Target: Regulatory protein GntR, HTH, from Halanaerobiaceae: MDELMINEDLKKFNAKETAYKVIKSNILDLNLEPGLRIKESELEEKLKMSRTPIRDAISRLTSEGSIDVYPQSGTYISKIDLERVKESVFLRSTIETEAVKRACNNFTEKDFIFLDSNFKNQKLAVDNERLKEFSYHDNKLHEYFFLGNGFKYTWELINDFSFDYHRIRKLKLDLDLRTRDTLDEHKKLIKAIEERDIEKATKMVKNHIEYVYKDLEVLKGKFPAYFVS
Starting binder, a 79-residue minibinder: MTRKEKFEEIKKKYYELLNEKKPDKIAVNLLLFSNAELSEELFNEVKEELEKEGEDEKLQRTYEYHYNFDLSGGGKSSQ

Computed backbone of the complex, before any changes:
């Protein structure tokens, strides 16, 4: 497939993918805030790219729901939609509970070495106030419940679906909301898996994921403009 | 341009962005996503240099840029 592309077409293809990734990253990081009106010309200038890759990136983000385009009214970063958060939590809670159940049955010493190392990295990051690093290792812990069971494509699908959930996680991180509590919950979950206690581990992971509903009350109070009413 | 020359050019641009008074997250992500294959080496080298110089604020910012890039799929897609 790639052998059929001319070098100039490869450069244009790379620009389109780079534009998409950069814009999406800044939406997820809340640098491009929910509800912000954006102009294509400003993105062209900031990214030093022509109109075509910028338009392609915006089109992809619109189809994914992270950008809203209103003819005659403008282009906006989507607000956080609680209905989409609810669906993301349902998907994540249901599937990850099954992944944890399988971890209880199937994980070996090699898997527990990873989990213990990952937890130590989380704790180190929190102790040094490196909250983005903590968030990275937090994500890798949950990812491992899928990867350790051979479900890498399932994790990719869940992760890609969860756009609004990721923005919620970023808001929690910005406020340092329950970071130590989350760290403690991870420690207890890993221990329950090591003990092969399916009932305990599945209840813990379900409660852990679903606690975001209580966090949402705090976040909506602090950032009401970011949410769809 | 050799890989070493490209790396030094990218590191120079990274330091220019790092030294700005106001962070430009779009420009940083543009640099990192355009050069994803070098991002880990860049992080490790800049981190080490800033640790030696005692530049705590810039070091903290470097960690933020690196893990934000990784959380956005940059590290994963470069595997």
């Amino acid at each position: 497939m790639d052998e059929l592309m001319i070098n100039e077409d490869l450069k244009k293809f790379n620009a389109k993918e780079t534009a998409y990734k950069v814009i999406k990253s800044n939406i997820l990081d809340l640098n491009l805030e929910p509800g912000l009106r954006i102009k294509e010309s400003e993105l062209e200038e900031k990214l030093k790219m022509s109109r075509t890759p910028i338009r392609d990136a915006i089109s992809r983000l619109t189809s994914e729901g992270s950008i809203d385009v209103y003819p005659q009214s403008g282009t906006y970063i989507s607000k956080i939609d609680l209905e989409r958060v609810k669906e993301s939590v349902f998907l994540r809670s249901t599937i990850e509970t099954e992944a944890v159940k399988r971890a209880c049955n199937n994980f070996t010493e090699k898997d527990f070495i990873f989990l213990d190392s990952n937890f130590k990295n989380q704790k180190l990051a929190v102790d040094n106030e490196r909250l983005k690093e903590f968030s990275y290792h937090d994500n890798k812990l949950h990812e491992y419940f899928f990867l350790g069971n051979g479900f890498k494509y399932t994790w990719e699908l869940i992760n890609d679906f969860s756009f609004d959930y990721h923005r919620i996680r970023k808001l929690k991180l910005d406020l340092d909301l329950r970071t130590r509590d989350t760290l403690d919950e991870h420690k207890k979950l890993i221990k329950a898996i090591e003990e092969r206690d399916i009932e305990k581990a599945t209840k813990m992971v379900k409660n852990h994921i679903e606690y975001v509903y209580k966090d949402l009350e705090v976040l909506k109070g602090k950032f009401p403009a970011y949410f769809v009413s | 341009m050799t890989r070493k020359e490209k790396f030094e050019e990218i590191k120079k641009k990274y330091y220019e962005l790092l030294n700005e008074k106001k962070p430009d997250k779009i420009a940083v992500n543009l640099l990192l996503f355009s050069n994803a294959e070098l991002s880990e080496e860049l992080f490790n080298e800049v981190k080490e240099e800033l640790e030696k110089e005692g530049e705590d604020e810039k070091l903290q910012r470097t960690y933020e840029y690196h893990y934000n890039f990784d959380l956005s799929g940059g590290g994963k897609s470069s595997q």

Every structure and binding outcome below is a computed estimate; none has been measured.

### Design 1

Three substitutions go into the starting binder: aspartate 24 to asparagine, isoleucine 26 to methionine and glutamate 64 to phenylalanine. Asp24, in the loop before helix 2, forms a salt bridge with target Lys46. Ile26, on helix 2, packs against target Asn26 and Lys46, and Glu64, on helix 4, lies against target Lys132.

The triple variant shows much reduced predicted binding to the target, so the starting binder remains the best design so far. Asn24 has no lasting contact. Met26 reaches further, adding Leu32 and Leu47, and Phe64 still covers Lys132. A likely factor is the loss of two negative charges facing target lysines, though the three changes cannot be separated.

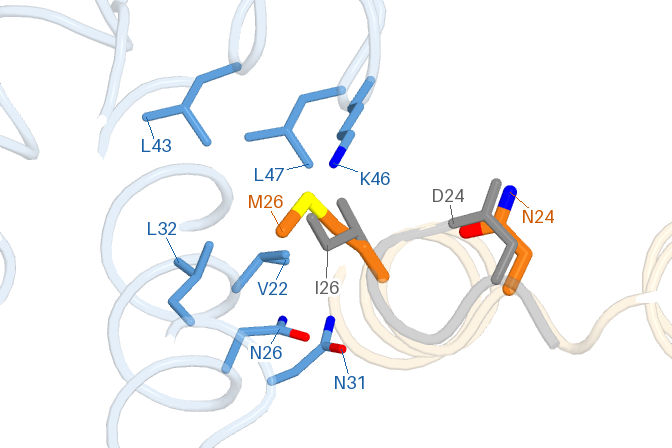
Isoleucine 26 to methionine and aspartate 24 to asparagine, with the old side chain in gray, the new one in orange and target residues including Asn26, Lys46 and Leu47 in blue. In every panel, a dashed line is a polar contact in that particular model; the text goes by what most predictions agree on, which may be fewer bonds.

### Design 2

The only substitution is asparagine 29 to glutamine. Asn29, on helix 2, packs on target Val22 and hydrogen-bonds to target Ser25.

Assuming the binder acquires this glutamine, the complex is predicted to be more stable, and the substitution is carried forward. Gln29 keeps both contacts and adds a hydrogen bond to target Asn26, plausibly because its side chain is longer. The binder also shifts on the target: Asp56 now pairs with target Arg130, while Asp24 loses Lys46. The gain may therefore not be purely local.

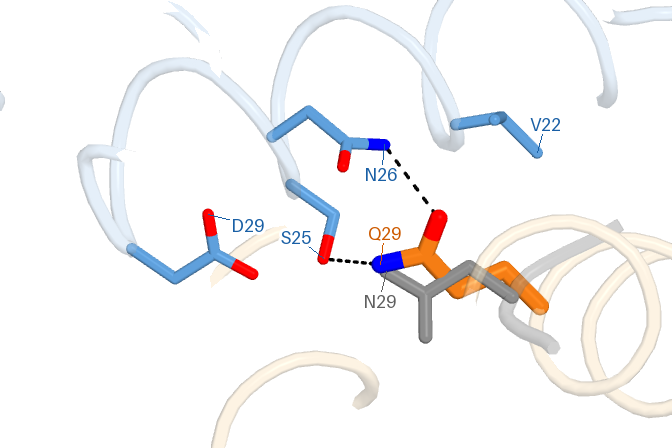
Asparagine 29 to glutamine, beside target Val22, Ser25 and Asn26.

### Design 3

Two helix 4 residues change: tyrosine 63 to histidine and leucine 71 to glutamate. Tyr63 packs on target Glu133 and Tyr136, and Leu71 on target His166.

If both are introduced, binding is predicted to weaken greatly, and the best design so far stands. His63 keeps its two neighbors. Glu71 gains contact with target Leu28 and a hydrogen bond to His166, so the local contacts do not explain the drop. One possibility is that a charged group is poorly suited to a spot beside Leu28.

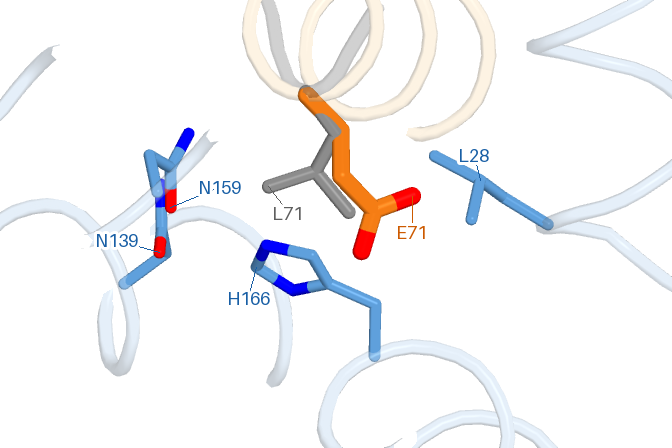
Leucine 71 to glutamate, near target Leu28 and His166.

### Design 4

On helix 2, lysine 25 becomes tyrosine and glutamine 29 becomes valine. Lys25 forms a salt bridge with target Asp29. Gln29 packs on Val22 and hydrogen-bonds to Ser25 and Asn26.

Reviewer note: with both in place, the binder plausibly binds the target much worse, by prediction, and neither is kept. Tyr25 packs on target Asn31 instead, and Val29 touches Val22 and Ser25. The pair gives up a charge interaction and two hydrogen bonds for nonpolar packing, which probably suits this polar patch less well.

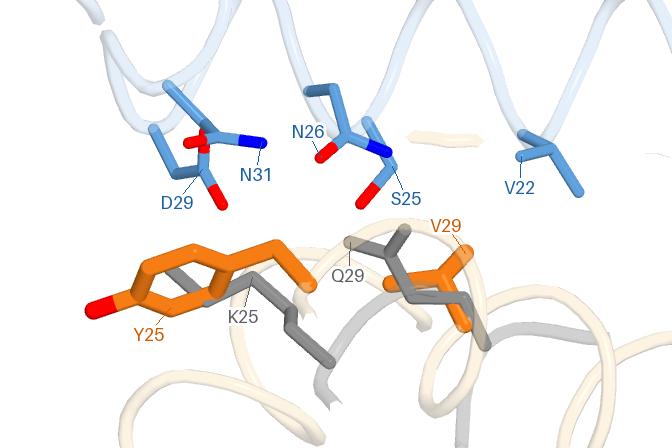
Glutamine 29 to valine and lysine 25 to tyrosine, facing target Val22, Ser25, Asn26, Asp29 and Asn31.

### Design 5

Glutamate 64 to methionine is tested alone. In the best design so far, Glu64 both packs on target Lys132 and forms a salt bridge with it.

The methionine variant shows much reduced predicted binding, and glutamate stays. Met64 still packs on Lys132, but it has no charge to offer, which is the likeliest reason for the loss. The binder also shifts, and nearby Gln60 loses its hydrogen bonds to the backbone of target Lys132 and Glu133.

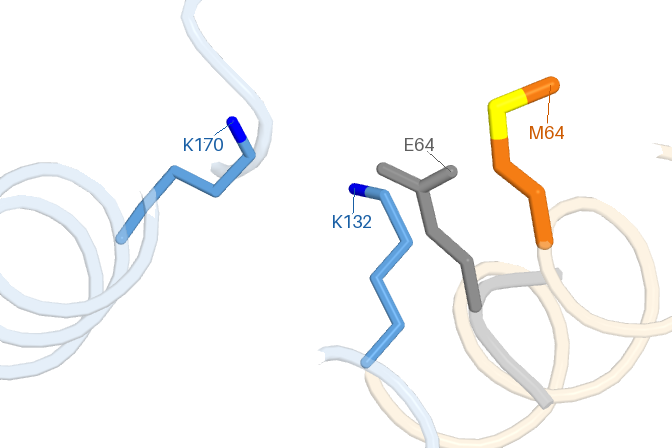
Glutamate 64 to methionine, beside target Lys132 and Lys170.

### Design 6

Three substitutions arrive together: aspartate 56 to threonine, serine 72 to alanine and serine 77 to alanine. Asp56, on helix 4, pairs with target Arg130. Ser72, further along that helix, packs on target Ser25 and hydrogen-bonds to its backbone. Ser77, in the tail, has only marginal contact with target Lys21.

Assuming the binder acquires all three, the complex is predicted to be more stable, and all three are carried forward. Thr56 still packs on Arg130 and Ala72 on Ser25, while Ala77 has no steady contact. Elsewhere, Lys47 gains a hydrogen bond to target Tyr136. Since direct polar contacts are lost, the contacts leave the improvement largely unexplained, and no single change can claim it.

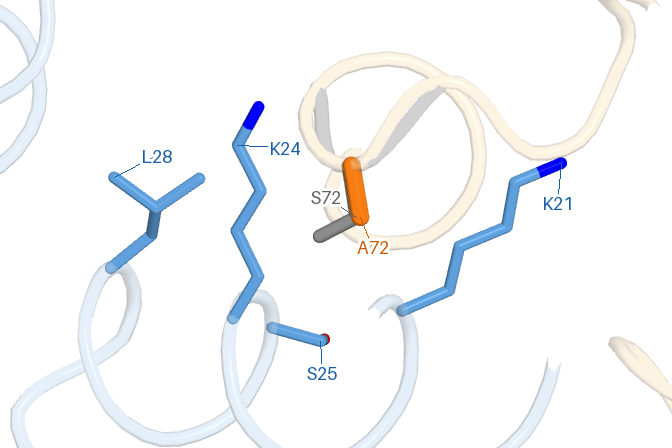
Serine 72 to alanine, near target Ser25 and Leu28.

### Design 7

The substitutions are phenylalanine 33 to valine, lysine 47 to tryptophan and glutamate 64 to arginine. Phe33, on helix 2, packs among target Thr18, Lys21, Val22 and Ser25. Lys47, on helix 3, hydrogen-bonds to Tyr136, and Glu64 pairs with Lys132.

If these are introduced, binding is predicted to weaken greatly, so the best design so far is unchanged. The model does not settle on a reliable placement, so no new contacts can be read. Putting a positive arginine where glutamate faced a lysine is a plausible contributor, but the other two changes may matter as much.

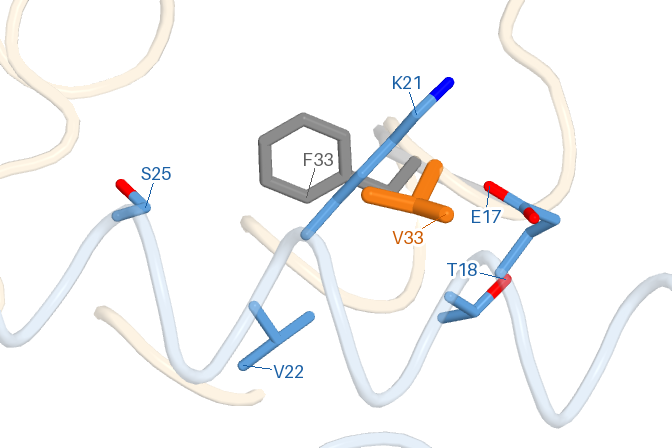
Phenylalanine 33 to valine, laid onto the earlier design's pose beside target Thr18, Lys21, Val22 and Ser25.

### Design 8

Helix 4 takes tyrosine 63 to histidine, asparagine 68 to aspartate and leucine 71 to glycine. Tyr63 packs on target Glu133 and Tyr136, Asn68 makes slight contact with Ser25 and Asp29, and Leu71 packs on His166.

Reviewer note: with this trio, the binder plausibly binds the target much worse, again by prediction, and none is kept. His63 and Gly71 make no steady contact. Asp68 pairs with target Lys132 but also sits close to Asp29, a like charge. The lost packing at 63 and 71 is the simplest explanation, without showing which matters more.

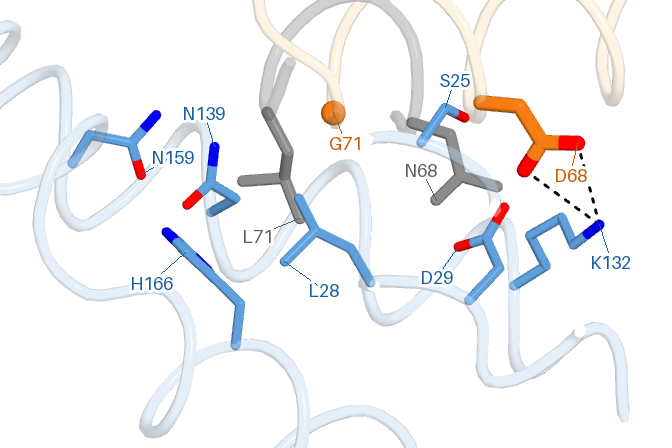
Asparagine 68 to aspartate and leucine 71 to glycine, near target Asp29, Lys132 and His166.

### Design 9

Lysine 25 becomes arginine, alanine 72 becomes tyrosine and serine 78 becomes valine. Lys25 pairs with target Asp29, Ala72 packs on Ser25, and Ser78, in the tail, packs on target Phe13 and Glu17.

The triple variant shows reduced predicted binding, and the best design so far holds. Arg25 packs on Asn31 rather than pairing with Asp29, Tyr72 adds Leu28 to Ser25, and Val78 has no steady contact. Arginine keeps the positive charge, so charge alone does not account for the result; the bulk of Tyr72 may contribute.

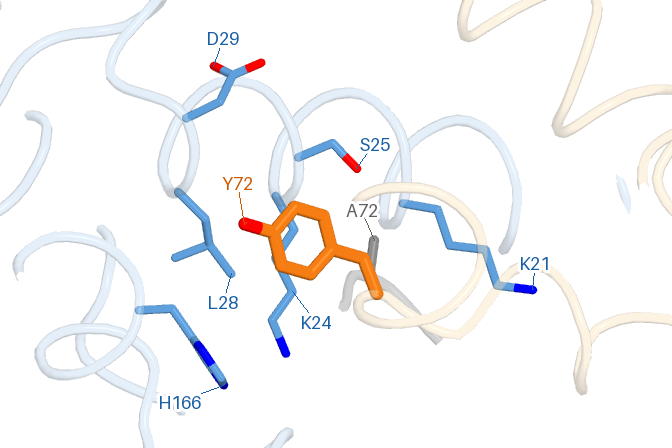
Alanine 72 to tyrosine, near target Ser25 and Leu28.

### Design 10

Tyrosine 63 to methionine is made alone. Tyr63 packs on target Glu133 and Tyr136.

Assuming the binder acquires this methionine, the complex is predicted to be less stable, and tyrosine stays. Met63 touches the same two residues, but Gln29 loses its hydrogen bond to Ser25 and Gln60 its bond to the backbone of Glu133. Methionine lacks tyrosine's aromatic ring, which probably matters beside target Tyr136.

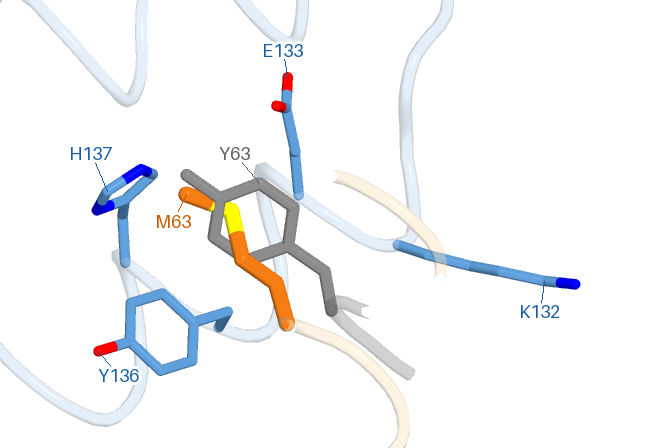
Tyrosine 63 to methionine, near target Glu133 and Tyr136.

### Design 11

Leucine 71 to phenylalanine is also a lone substitution. Leu71 packs on target His166.

If it is introduced, binding is predicted to weaken greatly, so leucine is retained. Phe71 keeps His166 and adds Asn139, and Asn68 gains a hydrogen bond to Asp29, while Lys47 loses its bond to Tyr136. The contacts do not explain so large a drop; the larger ring may simply fit poorly.

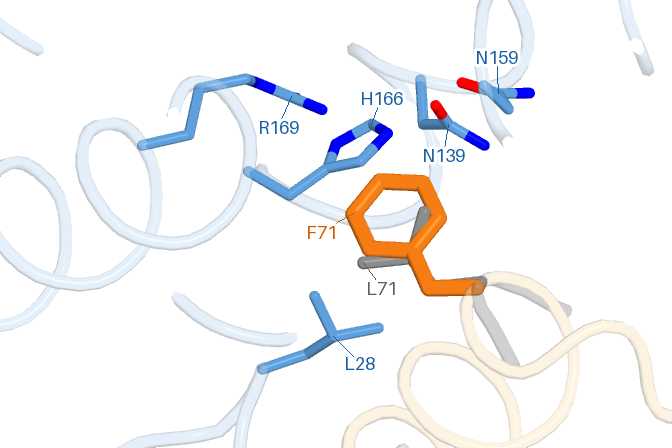
Leucine 71 to phenylalanine, near target Asn139 and His166.

### Design 12

Three helix 4 substitutions are combined: glutamine 60 to tyrosine, histidine 66 to aspartate and alanine 72 to glutamine. Gln60 packs on target Arg130 and Lys132, and hydrogen-bonds to Glu133 and to the backbone of Lys132 and Glu133. His66 packs on Tyr136, and Ala72 on Ser25.

Reviewer note: with all three, the binder plausibly binds the target much worse, by prediction, and none is kept. Tyr60 packs on Glu133 and Tyr136, while Asp66 and Gln72 make only slight contact, with Asn139 and Ser25. The binder shifts as well. Losing Gln60's hydrogen bonds is a probable cost, though not an isolated one.

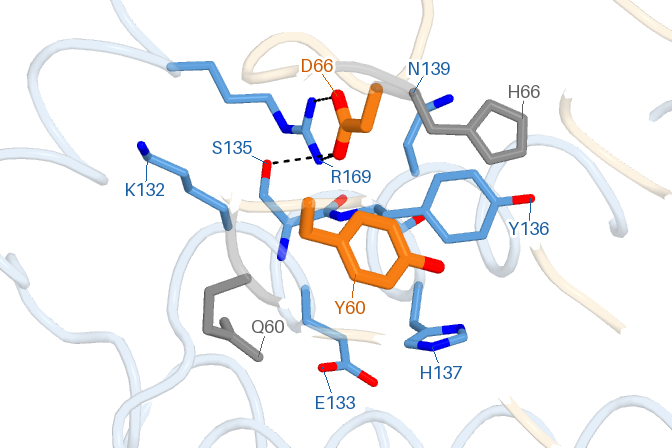
Glutamine 60 to tyrosine and histidine 66 to aspartate, near target Glu133, Tyr136 and Asn139.

### Design 13

Alanine 27 becomes leucine and tyrosine 67 becomes glutamate. Ala27, on helix 2, has no steady target contact. Tyr67, on helix 4, packs on target Tyr136 and Asn139 and hydrogen-bonds to Arg169.

The double variant shows improved predicted binding, and both substitutions are carried forward. Leu27 now packs on Lys46. Glu67 forms a salt bridge with Arg169, hydrogen-bonds to Ser135 and still packs on Tyr136. An acid facing an arginine is a sensible match, but the pair was not split. Asp24 also regains its salt bridge with Lys46, while Lys25 exchanges Asp29 for Asn31.

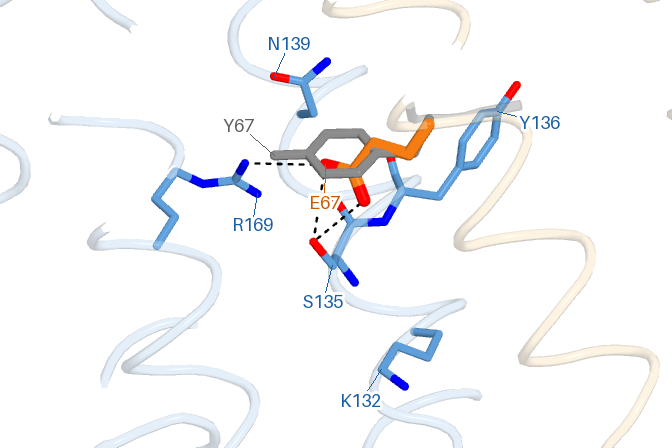
Tyrosine 67 to glutamate, near target Ser135, Tyr136 and Arg169.

### Design 14

Glutamine 60 becomes histidine and glutamate 64 becomes arginine. Gln60 hydrogen-bonds to Glu133 and to the backbone of target Leu131, Lys132 and Glu133. Glu64 pairs with both Lys132 and Lys170.

Assuming the binder acquires both, the complex is predicted to be much less stable, and neither is kept. His60 only packs on Lys132, and Arg64 has no steady contact. Arginine would probably be repelled by the two lysines that glutamate attracts. The binder shifts too, and Asp24 loses Lys46.

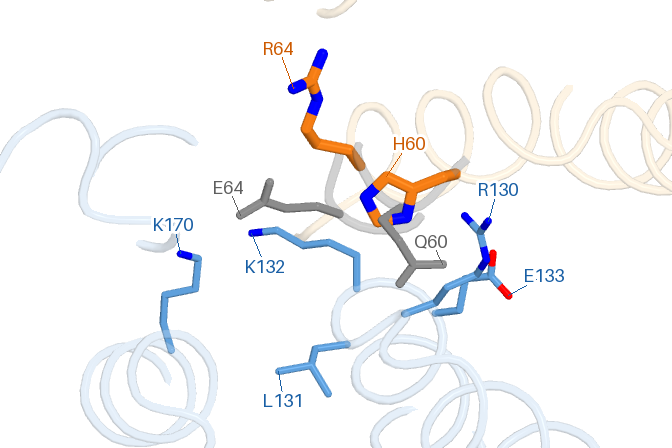
Glutamine 60 to histidine and glutamate 64 to arginine, near target Leu131, Lys132, Glu133 and Lys170.

### Design 15

Glutamate 67 and leucine 71 both become valine. Glu67 contacts target Ser135, Tyr136 and Arg169 as described above, and Leu71 packs on His166.

If both are introduced, binding is predicted to weaken, and the best design so far stays in place. Val67 keeps only Tyr136, while Val71 touches Leu28 and His166. The likeliest cost is the charge and hydrogen bonding lost at 67, though the change at 71 may add to it.

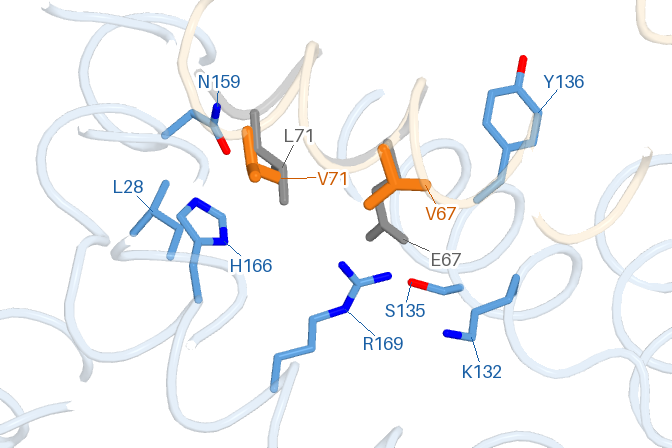
Glutamate 67 to valine and leucine 71 to valine, near target Tyr136, Arg169 and His166.

### Where this leaves the binder

The overall best is the binder from Design 13, predicted to bind far better than the start. It carries leucine 27, glutamine 29, threonine 56, glutamate 67, alanine 72 and alanine 77: MTRKEKFEEIKKKYYELLNEKKPDKILVQLLLFSNAELSEELFNEVKEELEKEGETEKLQRTYEYHENFDLAGGGKASQ

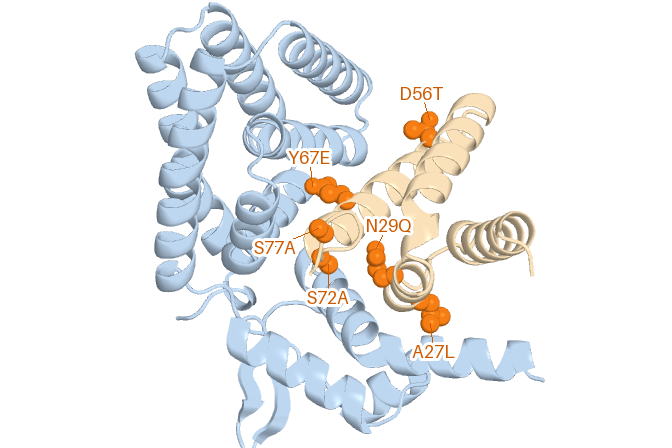
The whole final complex, with the target in pale blue, the binder in pale orange and the side chains that differ from the start as orange spheres.

### What this target wants from a binder

The predictions favor a helix 4 that brings negative charge to a basic stretch of the target. Position 64 is the clearest case: glutamate meets Lys132 and Lys170, methionine alone costs a great deal, and designs with phenylalanine or arginine there also fall. Glutamate at 67 suits Arg169, although it arrived alongside leucine 27.

Between these charges, position 63 favors tyrosine over methionine, and position 71 favors leucine over phenylalanine. Glutamate, glycine and valine at 71 appear only in weaker combinations. Position 60 seems to need a side chain like glutamine's, able to hydrogen-bond to the target's backbone; tyrosine and histidine both do worse, but never alone.

On helix 2, glutamine at 29 is favored over asparagine, with valine doubtful. Phe33 fills a site around Lys21 and Val22 and is best left alone, though its one replacement was tested in company. Asp24 can pair with Lys46, but that contact comes and goes even among improved designs. A small residue at 72 looks safer than tyrosine or glutamine, again on combined evidence.

Above all, the predictions advise against placing positive charge at 64, or trading matched polar contacts for nonpolar packing. They also caution that keeping or adding contacts does not guarantee a better design, as position 71 shows.